Engineer: The target is a DUF4251 domain-containing protein from Bacteroidota.
Target sequence: MITAISLRRLLLPVLLISSFTNLEAQSDTAVVRQQVEARKYTFIAQNAMPMRGRTVQLTSLYDLKITGDSVISALPYYGRAYSAPVNPSENGLNFTSVSFDYQVKYRKKRWEVSIKPKDVQRVSEMNLIIYSNGRASLQVTSNDRQPISFNGVLSSK
Starting binder sequence: DEKEEIREQAYDMIEYFVENQLQGLSREEKREYAENHAEMLRFYFGEDFTEEEMEAIIRELYRQALQ

Predicted complex (target, then binder):
Amino acid sequence: MITAISLRRLLLPVLLISSFTNLEAQSDTAVVRQQVEARKYTFIAQNAMPMRGRTVQLTSLYDLKITGDSVISALPYYGRAYSAPVNPSENGLNFTSVSFDYQVKYRKKRWEVSIKPKDVQRVSEMNLIIYSNGRASLQVTSNDRQPISFNGVLSSK
Amino acid sequence: DEKEEIREQAYDMIEYFVENQLQGLSREEKREYAENHAEMLRFYFGEDFTEEEMEAIIRELYRQALQ
Repeated sequence: MITAISLRRLLLPVLLISSFTNLEAQSDTAVVRQQVEARKYTFIAQNAMPMRGRTVQLTSLYDLKITGDSVISALPYYGRAYSAPVNPSENGLNFTSVSFDYQVKYRKKRWEVSIKPKDVQRVSEMNLIIYSNGRASLQVTSNDRQPISFNGVLSSK
Repeated sequence: DEKEEIREQAYDMIEYFVENQLQGLSREEKREYAENHAEMLRFYFGEDFTEEEMEAIIRELYRQALQ
């Protein structure tokens, strides 16, 4: 009977779809290790936690890209500044660094990454904690503003 | 095991919020900011926890924020 054959085939695709989505959602230690050690990954910020003020849910694309020899930050800033910027475009955490210290430690089943730009005036350190599932947290320490933290995910690109 | 890491991250985010984002606020402002943080936790972790688990996390947020 055609109906019985169609029912069996319908059940197989549903099971495979569920398995496929679960596999695609998983990150593993080897993938994350390769990205971090190669210095090739993007942190996509999903929320910001300023030192003072409300937690901000981010609805635009804000990210930190590590491209081997560059650190490209396109992140917002919320919080108190110790001095006003002369240029209004300097309100965020927007910069490109091509000279920085990069240190990685794997502890407590996570990567602890320290990035210290040498050619950026307002940012002194970025500390990134990356979990095996691809979730990550970033703390940005500034020379002239209160620190700010972000939570988000690593991108596969 | 992976869920344990995600739960630990959620509680770390609560601790950071309570220790850093509530300084100098009135109790009413702390409640308002905790509500805002709760909305973020639901958005960020909503697919990782059941509704019951998420409500437990949110209850702990309010307990720490308003103690």
Every structure and every outcome we discuss is computed, and nobody has measured binding here. The first round is D to Q at position 48, in the binder's helix 2. What does D48 do before the change?

Analyst: D48 forms a modelled salt bridge with the target's R135. With glutamine there, the design scores below the starting one, which remains the working design. The model settles on no trustworthy placement for the variant, so there are no new contacts to read. A likely reason is charge: glutamine is polar but neutral, so it cannot pair with the arginine as an acid does.

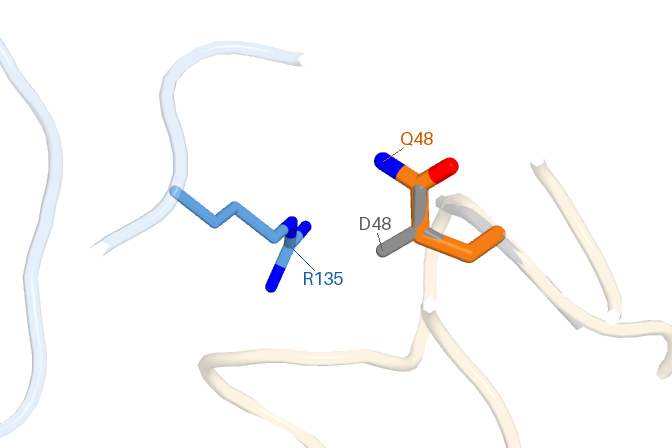
D to Q at position 48, with the old side chain in gray, the new one in orange and the target's R135 in blue, the variant laid onto the earlier pose. These views use one predicted model apiece and draw its polar contacts as dashes; the description keeps to bonds found in a majority of the models.

Engineer: Round two is M to T at position 40, also in helix 2. The methionine lies against the target's N47 and T55. How does threonine fare?

Analyst: It underperforms the working design in silico, and the methionine stays. Again the predicted complex is too uncertain to give contacts for T40. Threonine is shorter and more polar, so it probably offers less greasy surface to those two residues.

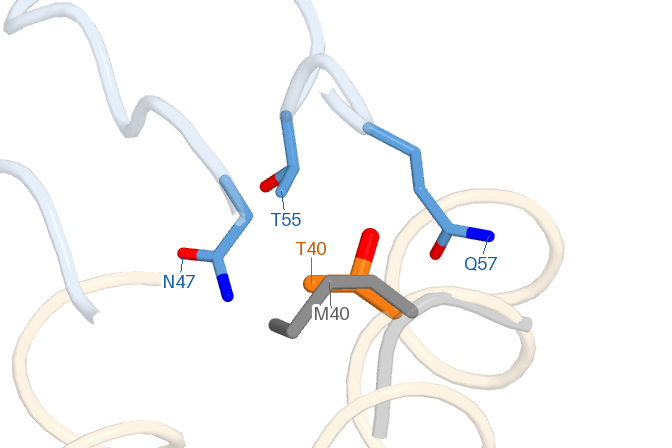
M to T at position 40, laid onto the earlier pose, near the target's N47, T55 and Q57.

Engineer: Round three returns to position 48, this time D to A. The aspartate still pairs with the target's R135. What happens with a small, uncharged side chain?

Analyst: The alanine version scores below the working design, so D48 is kept. No dependable pose emerges here either. Glutamine keeps some size and polarity while alanine keeps neither, yet both fall short. What they share is the missing negative charge, which is the simplest explanation.

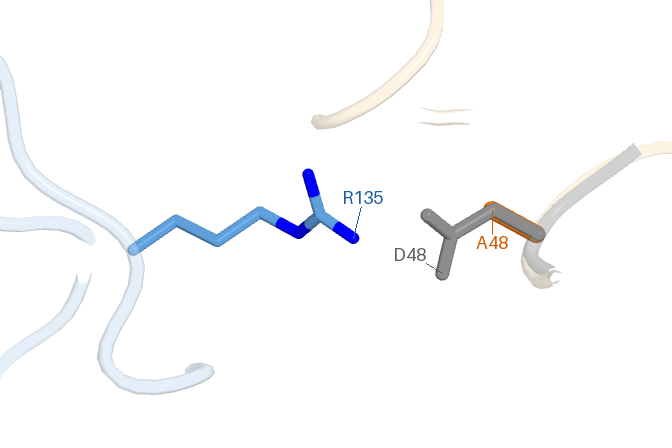
D to A at position 48, laid onto the earlier pose, with the target's R135.

Engineer: In round four, the replacement is Y to V at position 33 in helix 2. What does the tyrosine touch?

Analyst: Y33 rests on the target's G53 and R54, in a loop. The valine variant comes out below the working design in the predictions, and Y33 stays. The model gives no reliable contacts for V33. Valine has no aromatic ring and is much smaller, so it likely covers less of that loop.

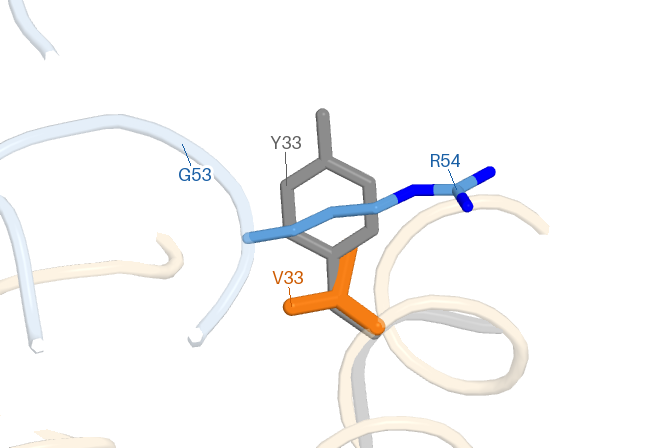
Y to V at position 33, laid onto the earlier pose, beside the target's G53 and R54.

Engineer: Round five pairs two replacements: Q to E at position 9 in helix 1, and Y to W at position 44 in helix 2. Q9 sits against the target's Y131 and R135. And Y44?

Analyst: Y44 is busier. It lies against the target's Q46, N151 and G152, its side chain hydrogen-bonds to the backbone of G152, and its own backbone hydrogen-bonds to R135. The pair underperforms in silico, and neither change is carried forward. With no firm pose, the contacts don't explain the result, and the two effects can't be separated. Tryptophan is aromatic too but bulkier, so a poor fit is possible.

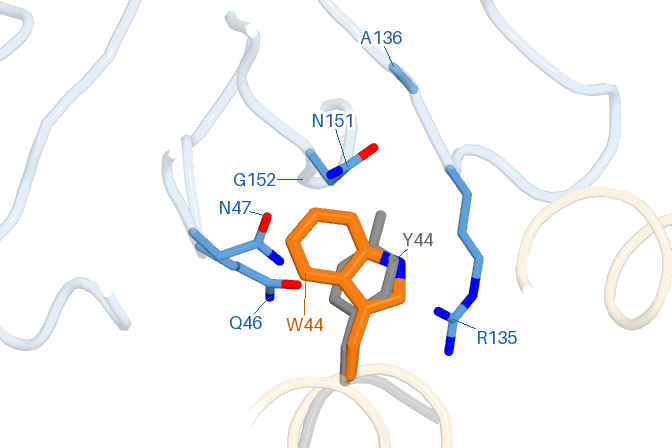
Y to W at position 44, laid onto the earlier pose, among the target's Q46, N47, R135, A136, N151 and G152.

Engineer: Round six is E to F at position 32 in helix 2. The glutamate packs against the target's R54 and forms a salt bridge with it. Does an aromatic ring do as well?

Analyst: Not by these predictions: the variant scores below the working design, and E32 remains. F32 has no confidently placed contacts. Phenylalanine can still lie against an arginine, but it carries no charge to pair with one, which may be the cost.

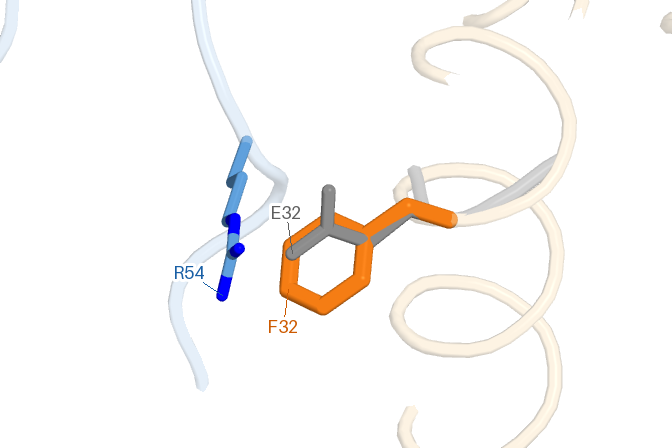
E to F at position 32, laid onto the earlier pose, with the target's R54.

Engineer: Round seven changes two neighbors together, E to Y at position 32 and Y to I at position 33. The old pair covers the target's R54 from both positions, with Y33 also reaching G53. What is the result?

Analyst: The double variant falls below the working design in silico, so both original residues stay. The modelled complex is once more too unsure to show new contacts. The pair removes an acid and an aromatic ring from the same patch, and either loss could matter; this round can't say which.

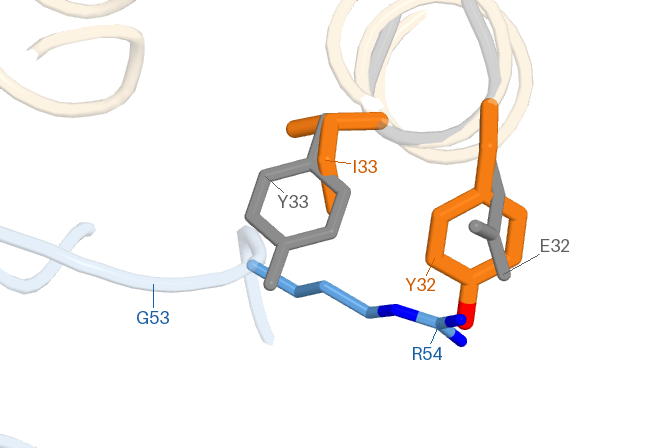
E to Y at position 32 and Y to I at position 33, laid onto the earlier pose, beside the target's G53 and R54.

Engineer: Round eight is F to N at position 17 in helix 1. What is the phenylalanine doing?

Analyst: Very little at the interface: it only grazes the target's T55. The asparagine variant scores far above the starting design and becomes the working design. N17 makes slight contacts with the target's M49, S137, Q139, S149 and N151. Elsewhere, E8 gains a salt bridge with K109, and D12 and M13 now rest on Y131, while the backbone bond from Y44 to R135 disappears. A polar side chain probably suits that mostly polar neighborhood better than a greasy ring, though such slight contacts hardly account for so large a gain.

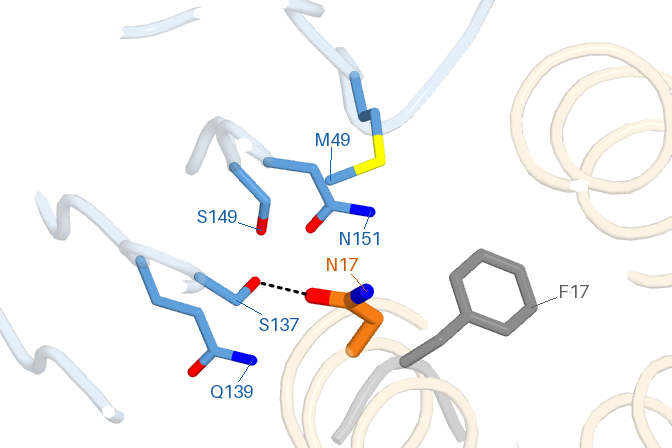
F to N at position 17, the old binder laid onto the new pose, near the target's M49, S137, Q139, S149 and N151.

Engineer: Round nine puts leucine at two positions: Q to L at 21 in helix 1 and F to L at 43 in helix 2. In the working design, Q21 hydrogen-bonds to the target's S149, and F43 lies against N47 and Q57. What does the pair do?

Analyst: It outperforms the working design in silico and replaces it. L21 now packs against the target's M51, Q139 and P147, while L43 rests on T55. D12 also reaches R110, E32 forms a salt bridge with R52, and Y33 meets M51. Y16 pays for this, losing its contacts with N127, S137 and the backbone bond to Q139. At position 21, a greasy side chain plausibly suits M51 and P147, but the gain belongs to the pair.

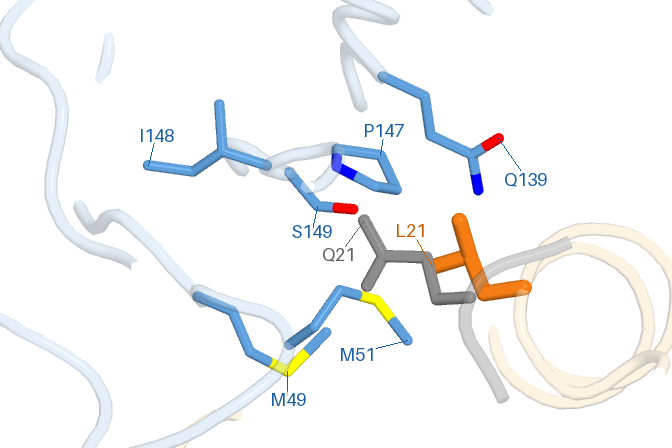
Q to L at position 21, with the target's M49, M51, Q139, P147, I148 and S149.

Engineer: Round ten combines Q to L at position 9 with Y to S at position 44. Q9 now packs on the target's Y131 and hydrogen-bonds to N133. Y44 covers R135, N151 and G152, and bonds to the backbone of G152. What follows?

Analyst: The pair scores far below the working design and is dropped. L9 still rests on Y131 but loses the bond to N133. S44 hydrogen-bonds to N47 and N151, and its backbone bonds to R135, yet it no longer packs on anything. E15 gains a salt bridge with K108, while E8 loses its own with K109 and D12 loses contact with R110. Serine's small size may leave the patch around position 44 uncovered, but this round can't assign the blame.

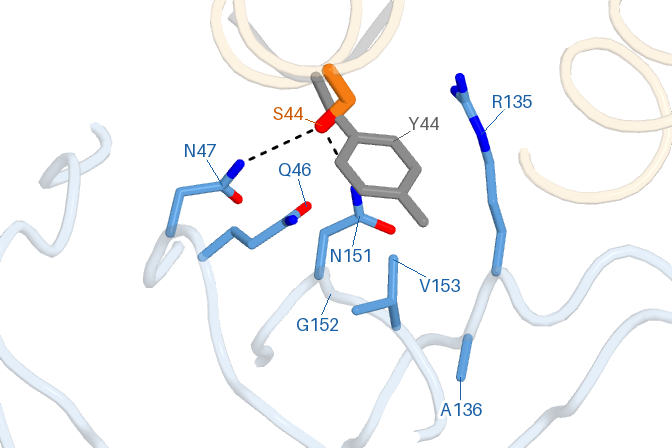
Y to S at position 44, with the target's Q46, N47, R135, A136, N151, G152 and V153.

Engineer: Round eleven brings in two valines, N to V at position 20 in helix 1 and F to V at position 45 in helix 2. N20 only brushes the target's Q139, whereas F45 packs on R135. How does that go?

Analyst: The double variant lands far below the working design in silico, and neither valine is kept. V20 has no lasting contact with the target, and V45 now just skims R135. E29 gains a salt bridge with R52, but E8 loses its pairing with K109 and D12 its hold on R110. The smaller, non-aromatic V45 probably covers R135 less well, although the two changes are not tested apart.

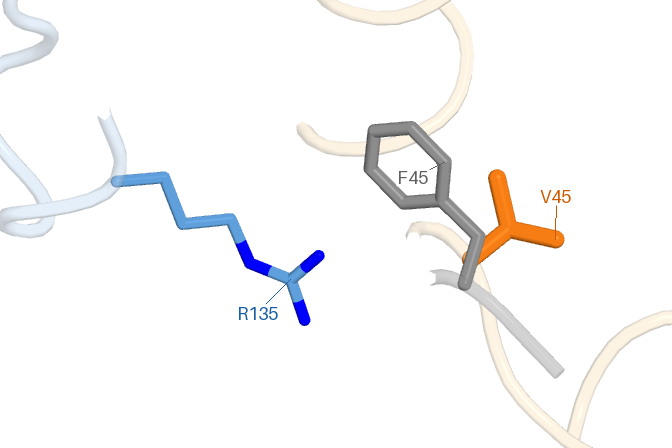
F to V at position 45, with the target's R135.

Engineer: Round twelve stays in helix 1, with Q to I at position 9 and M to L at position 13. Q9 packs on the target's Y131 and bonds to N133; M13 also lies on Y131. What do the predictions give?

Analyst: The pair scores above the working design and takes its place. I9 and L13 both keep packing on Y131, although the bond to N133 is gone. E39 now rests on R54, and Y44 bonds to the backbone of A136. Two greasy side chains beside an aromatic one is a plausible match, but credit goes to the two together.

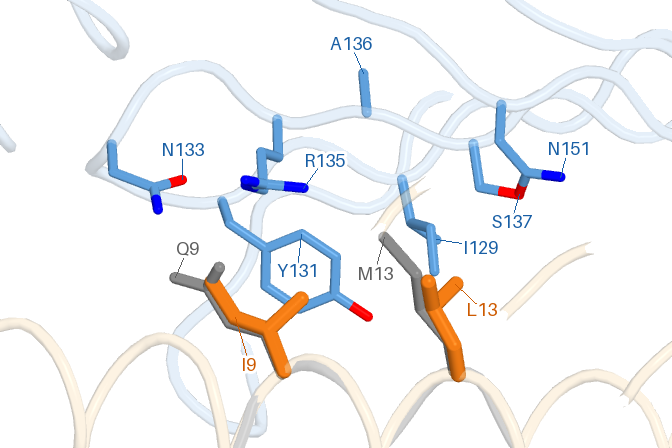
Q to I at position 9 and M to L at position 13, with the target's I129, Y131, N133, R135, A136, S137 and N151.

Engineer: Round thirteen is E to N at position 8 in helix 1. Does that glutamate still matter to the target's K109?

Analyst: In the present pose it makes only slight contact with K109. The asparagine version scores level with the working design, which stays as it is. N8 has no steady contact with the target. So little touches the target before the change that there is probably little to lose.

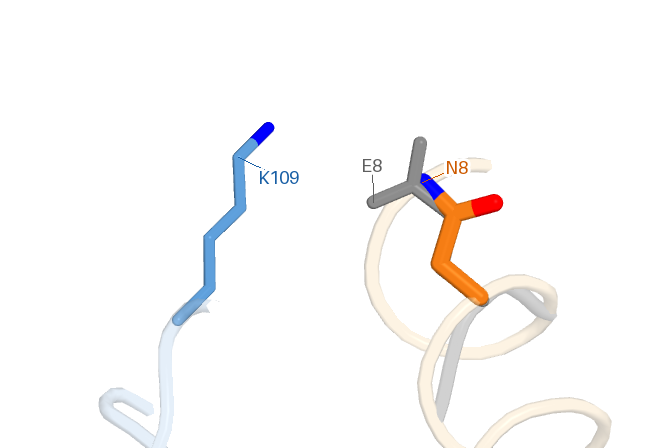
E to N at position 8, with the target's K109.

Engineer: Round fourteen is E to M at position 39 in helix 2. The glutamate packs on the target's R54 and T55 and forms a salt bridge with R54. What does methionine do?

Analyst: The result is near parity with the working design, so E39 stays. M39 keeps the packing on both residues but gives up the salt bridge. Nearby, N36 now packs on R54 and bonds to the backbones of P50 and T55 instead of G53. Methionine's long, greasy side chain perhaps makes up for the lost charge.

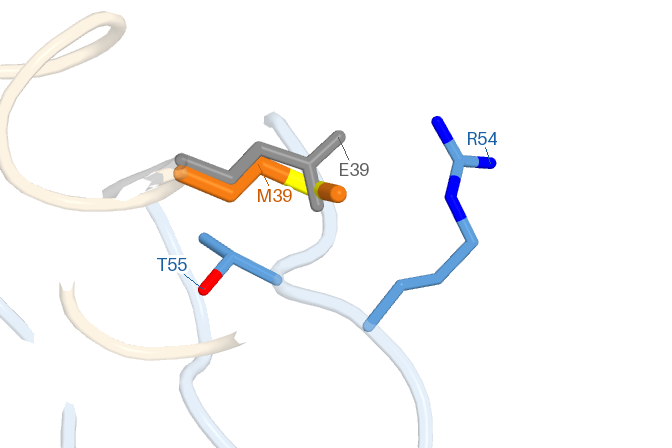
E to M at position 39, with the target's R54 and T55.

Engineer: Round fifteen introduces two lysines, L to K at position 13 and E to K at position 39. L13 rests on the target's Y131, and E39 is still paired with R54. What is the outcome?

Analyst: The variant scores far below the working design and is not carried forward. K13 trades its packing on Y131 for a hydrogen bond to N151, while K39 sets a positive charge close to the positive R54. Contacts from Y16 and N17 to Q139 vanish, as does the backbone bond from Y44 to R135. Repulsion at R54 is a reasonable suspect, but the loss of L13 could contribute as well.

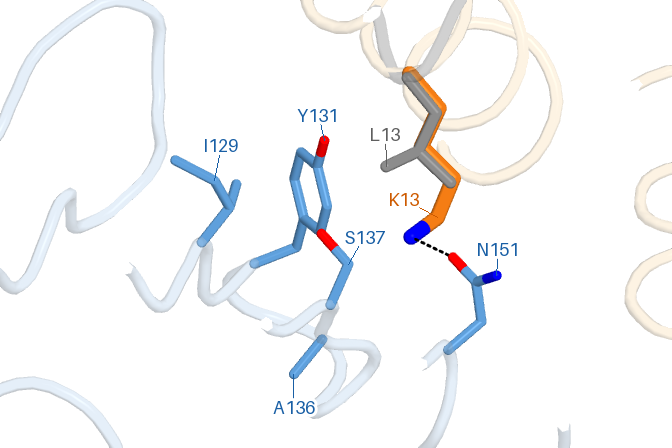
L to K at position 13, with the target's I129, Y131, A136, S137 and N151.

Engineer: Round sixteen keeps E to K at position 39 but pairs it with Y to E at position 16 in helix 1. Y16 packs on the target's I129 and Q139. Where does this one land?

Analyst: Far below the working design in silico, so both originals remain. E16 gains a salt bridge with R110 and still touches I129, but not Q139. K39 again faces R54 with a like charge. N17 loses its bond to Q139, and L21 its packing on M51 and Q139. The new salt bridge evidently doesn't compensate, perhaps because an aromatic surface is lost at 16, a charge clash appears at 39, or both.

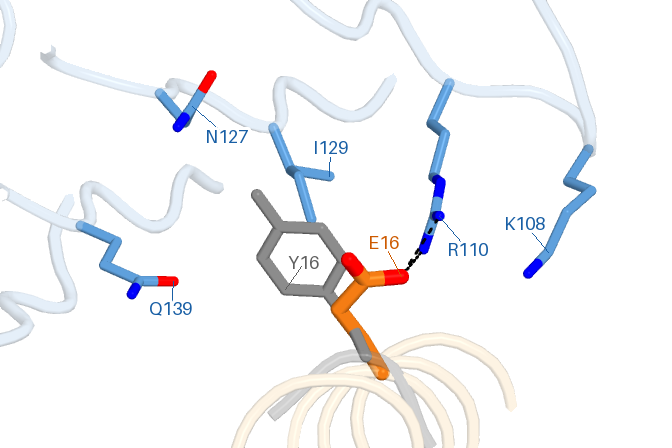
Y to E at position 16, with the target's K108, R110, N127, I129 and Q139.

Engineer: Round seventeen joins D to Y at position 12 in helix 1 with L to V at position 25, in the loop between the helices. D12 packs on the target's R110 and Y131, has a salt bridge with R110 and hydrogen-bonds to Y131. L25 just grazes M51. What changes?

Analyst: The pair heavily underperforms the working design, which is unchanged. Y12 packs on R110, I129 and Y131 and bonds to the target's E112, so it touches plenty. V25 has no lasting contact, and E39 no longer packs on R54. What Y12 cannot supply is the negative charge facing R110, a likely part of the cost.

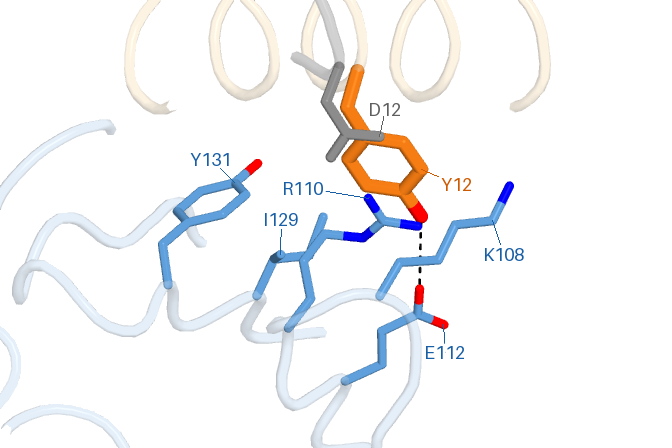
D to Y at position 12, with the target's K108, R110, E112, I129 and Y131.

Engineer: Round eighteen pairs Y to Q at position 16 with Y to S at position 44. Y16 still covers the target's I129 and Q139. Y44 packs on R135, N151 and G152, and bonds to the backbones of A136 and G152. Can polar replacements stand in for both?

Analyst: The predictions say no: the variant scores far below the working design. Q16 keeps I129 but loses Q139. S44 bonds to N47 and retains the backbone bond to R135, but its packing is gone. I9 picks up R135, and N17 drops Q139. Losing two aromatic side chains likely uncovers too much surface, though their shares are unknown.

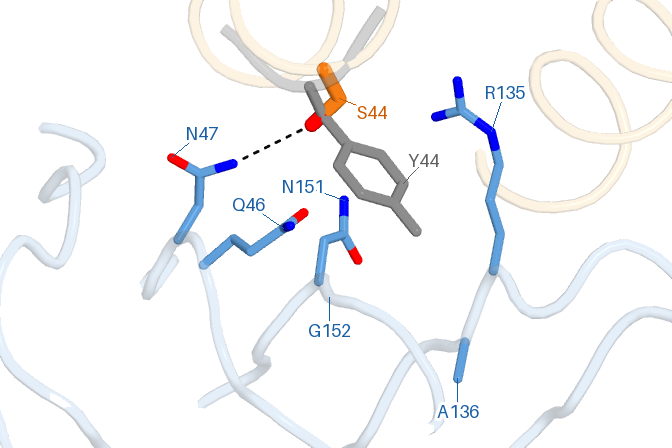
Y to S at position 44, with the target's Q46, N47, R135, A136, N151 and G152.

Engineer: Round nineteen is D to K at position 12 with Y to K at position 16. D12 holds the target's R110 and Y131, and Y16 lies on I129 and Q139. What do two lysines do there?

Analyst: They drop the design far below the working one, and neither is kept. The model finds no believable pose, so no new contacts can be read. K12 would bring a positive charge toward the positive R110, which probably hurts, but the role of K16 isn't isolated.

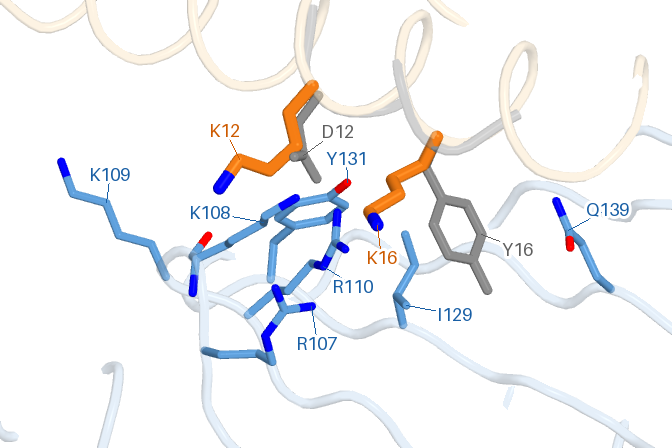
D to K at position 12 and Y to K at position 16, laid onto the earlier pose, with the target's R107, K108, K109, R110, I129, Y131 and Q139.

Engineer: That is the last round. Which design stands at the end?

Analyst: The one from round twelve, carrying F17N, Q21L, F43L, Q9I and M13L. It scores far above the starting design, and its predicted interface is a confident one.
Final binder sequence: DEKEEIREIAYDLIEYNVENLLQGLSREEKREYAENHAEMLRLYFGEDFTEEEMEAIIRELYRQALQ

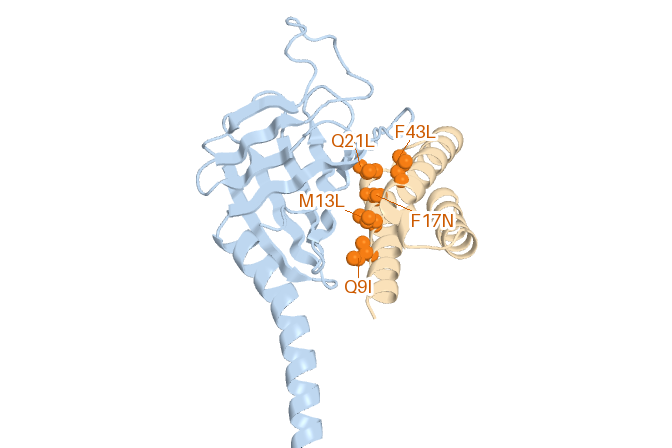
The whole final complex, with the target in pale blue, the binder in pale orange and the side chains that differ from the start as orange spheres.

Engineer: So what does this target want from a binder?

Analyst: The predictions favor acids facing its arginines. D48 pairs with R135, and both neutral substitutes, tested alone, score lower. E32 pairs with R54 at first and R52 in the final model; phenylalanine alone is worse there. D12 faces R110, and tyrosine and lysine both fail at that position, though only in pairs. Position 39 is looser: glutamate and methionine score alike, while lysine appears only in two pairs that do badly.

They also favor broad aromatic side chains at 16, 33, 44 and 45. Only Y33 has a solo test, where valine loses. The evidence at the other three comes from combined changes, so it is suggestive.

Greasy side chains appear to suit positions 9 and 13 against Y131, 21 against M51 and P147, and 43 against T55, but those gains come in pairs. M40 belongs with them, since threonine alone scores lower. At 17, asparagine is far better than phenylalanine, and in the final model it bonds to Q139. Position 8 seems free to vary.

What to avoid, on these predictions, is positive charge near R54 or R110, neutral side chains at 48, and small ones where an aromatic ring covers the surface. A new hydrogen bond or salt bridge is no guarantee either: S44 and E16 each gain one in designs that score far lower.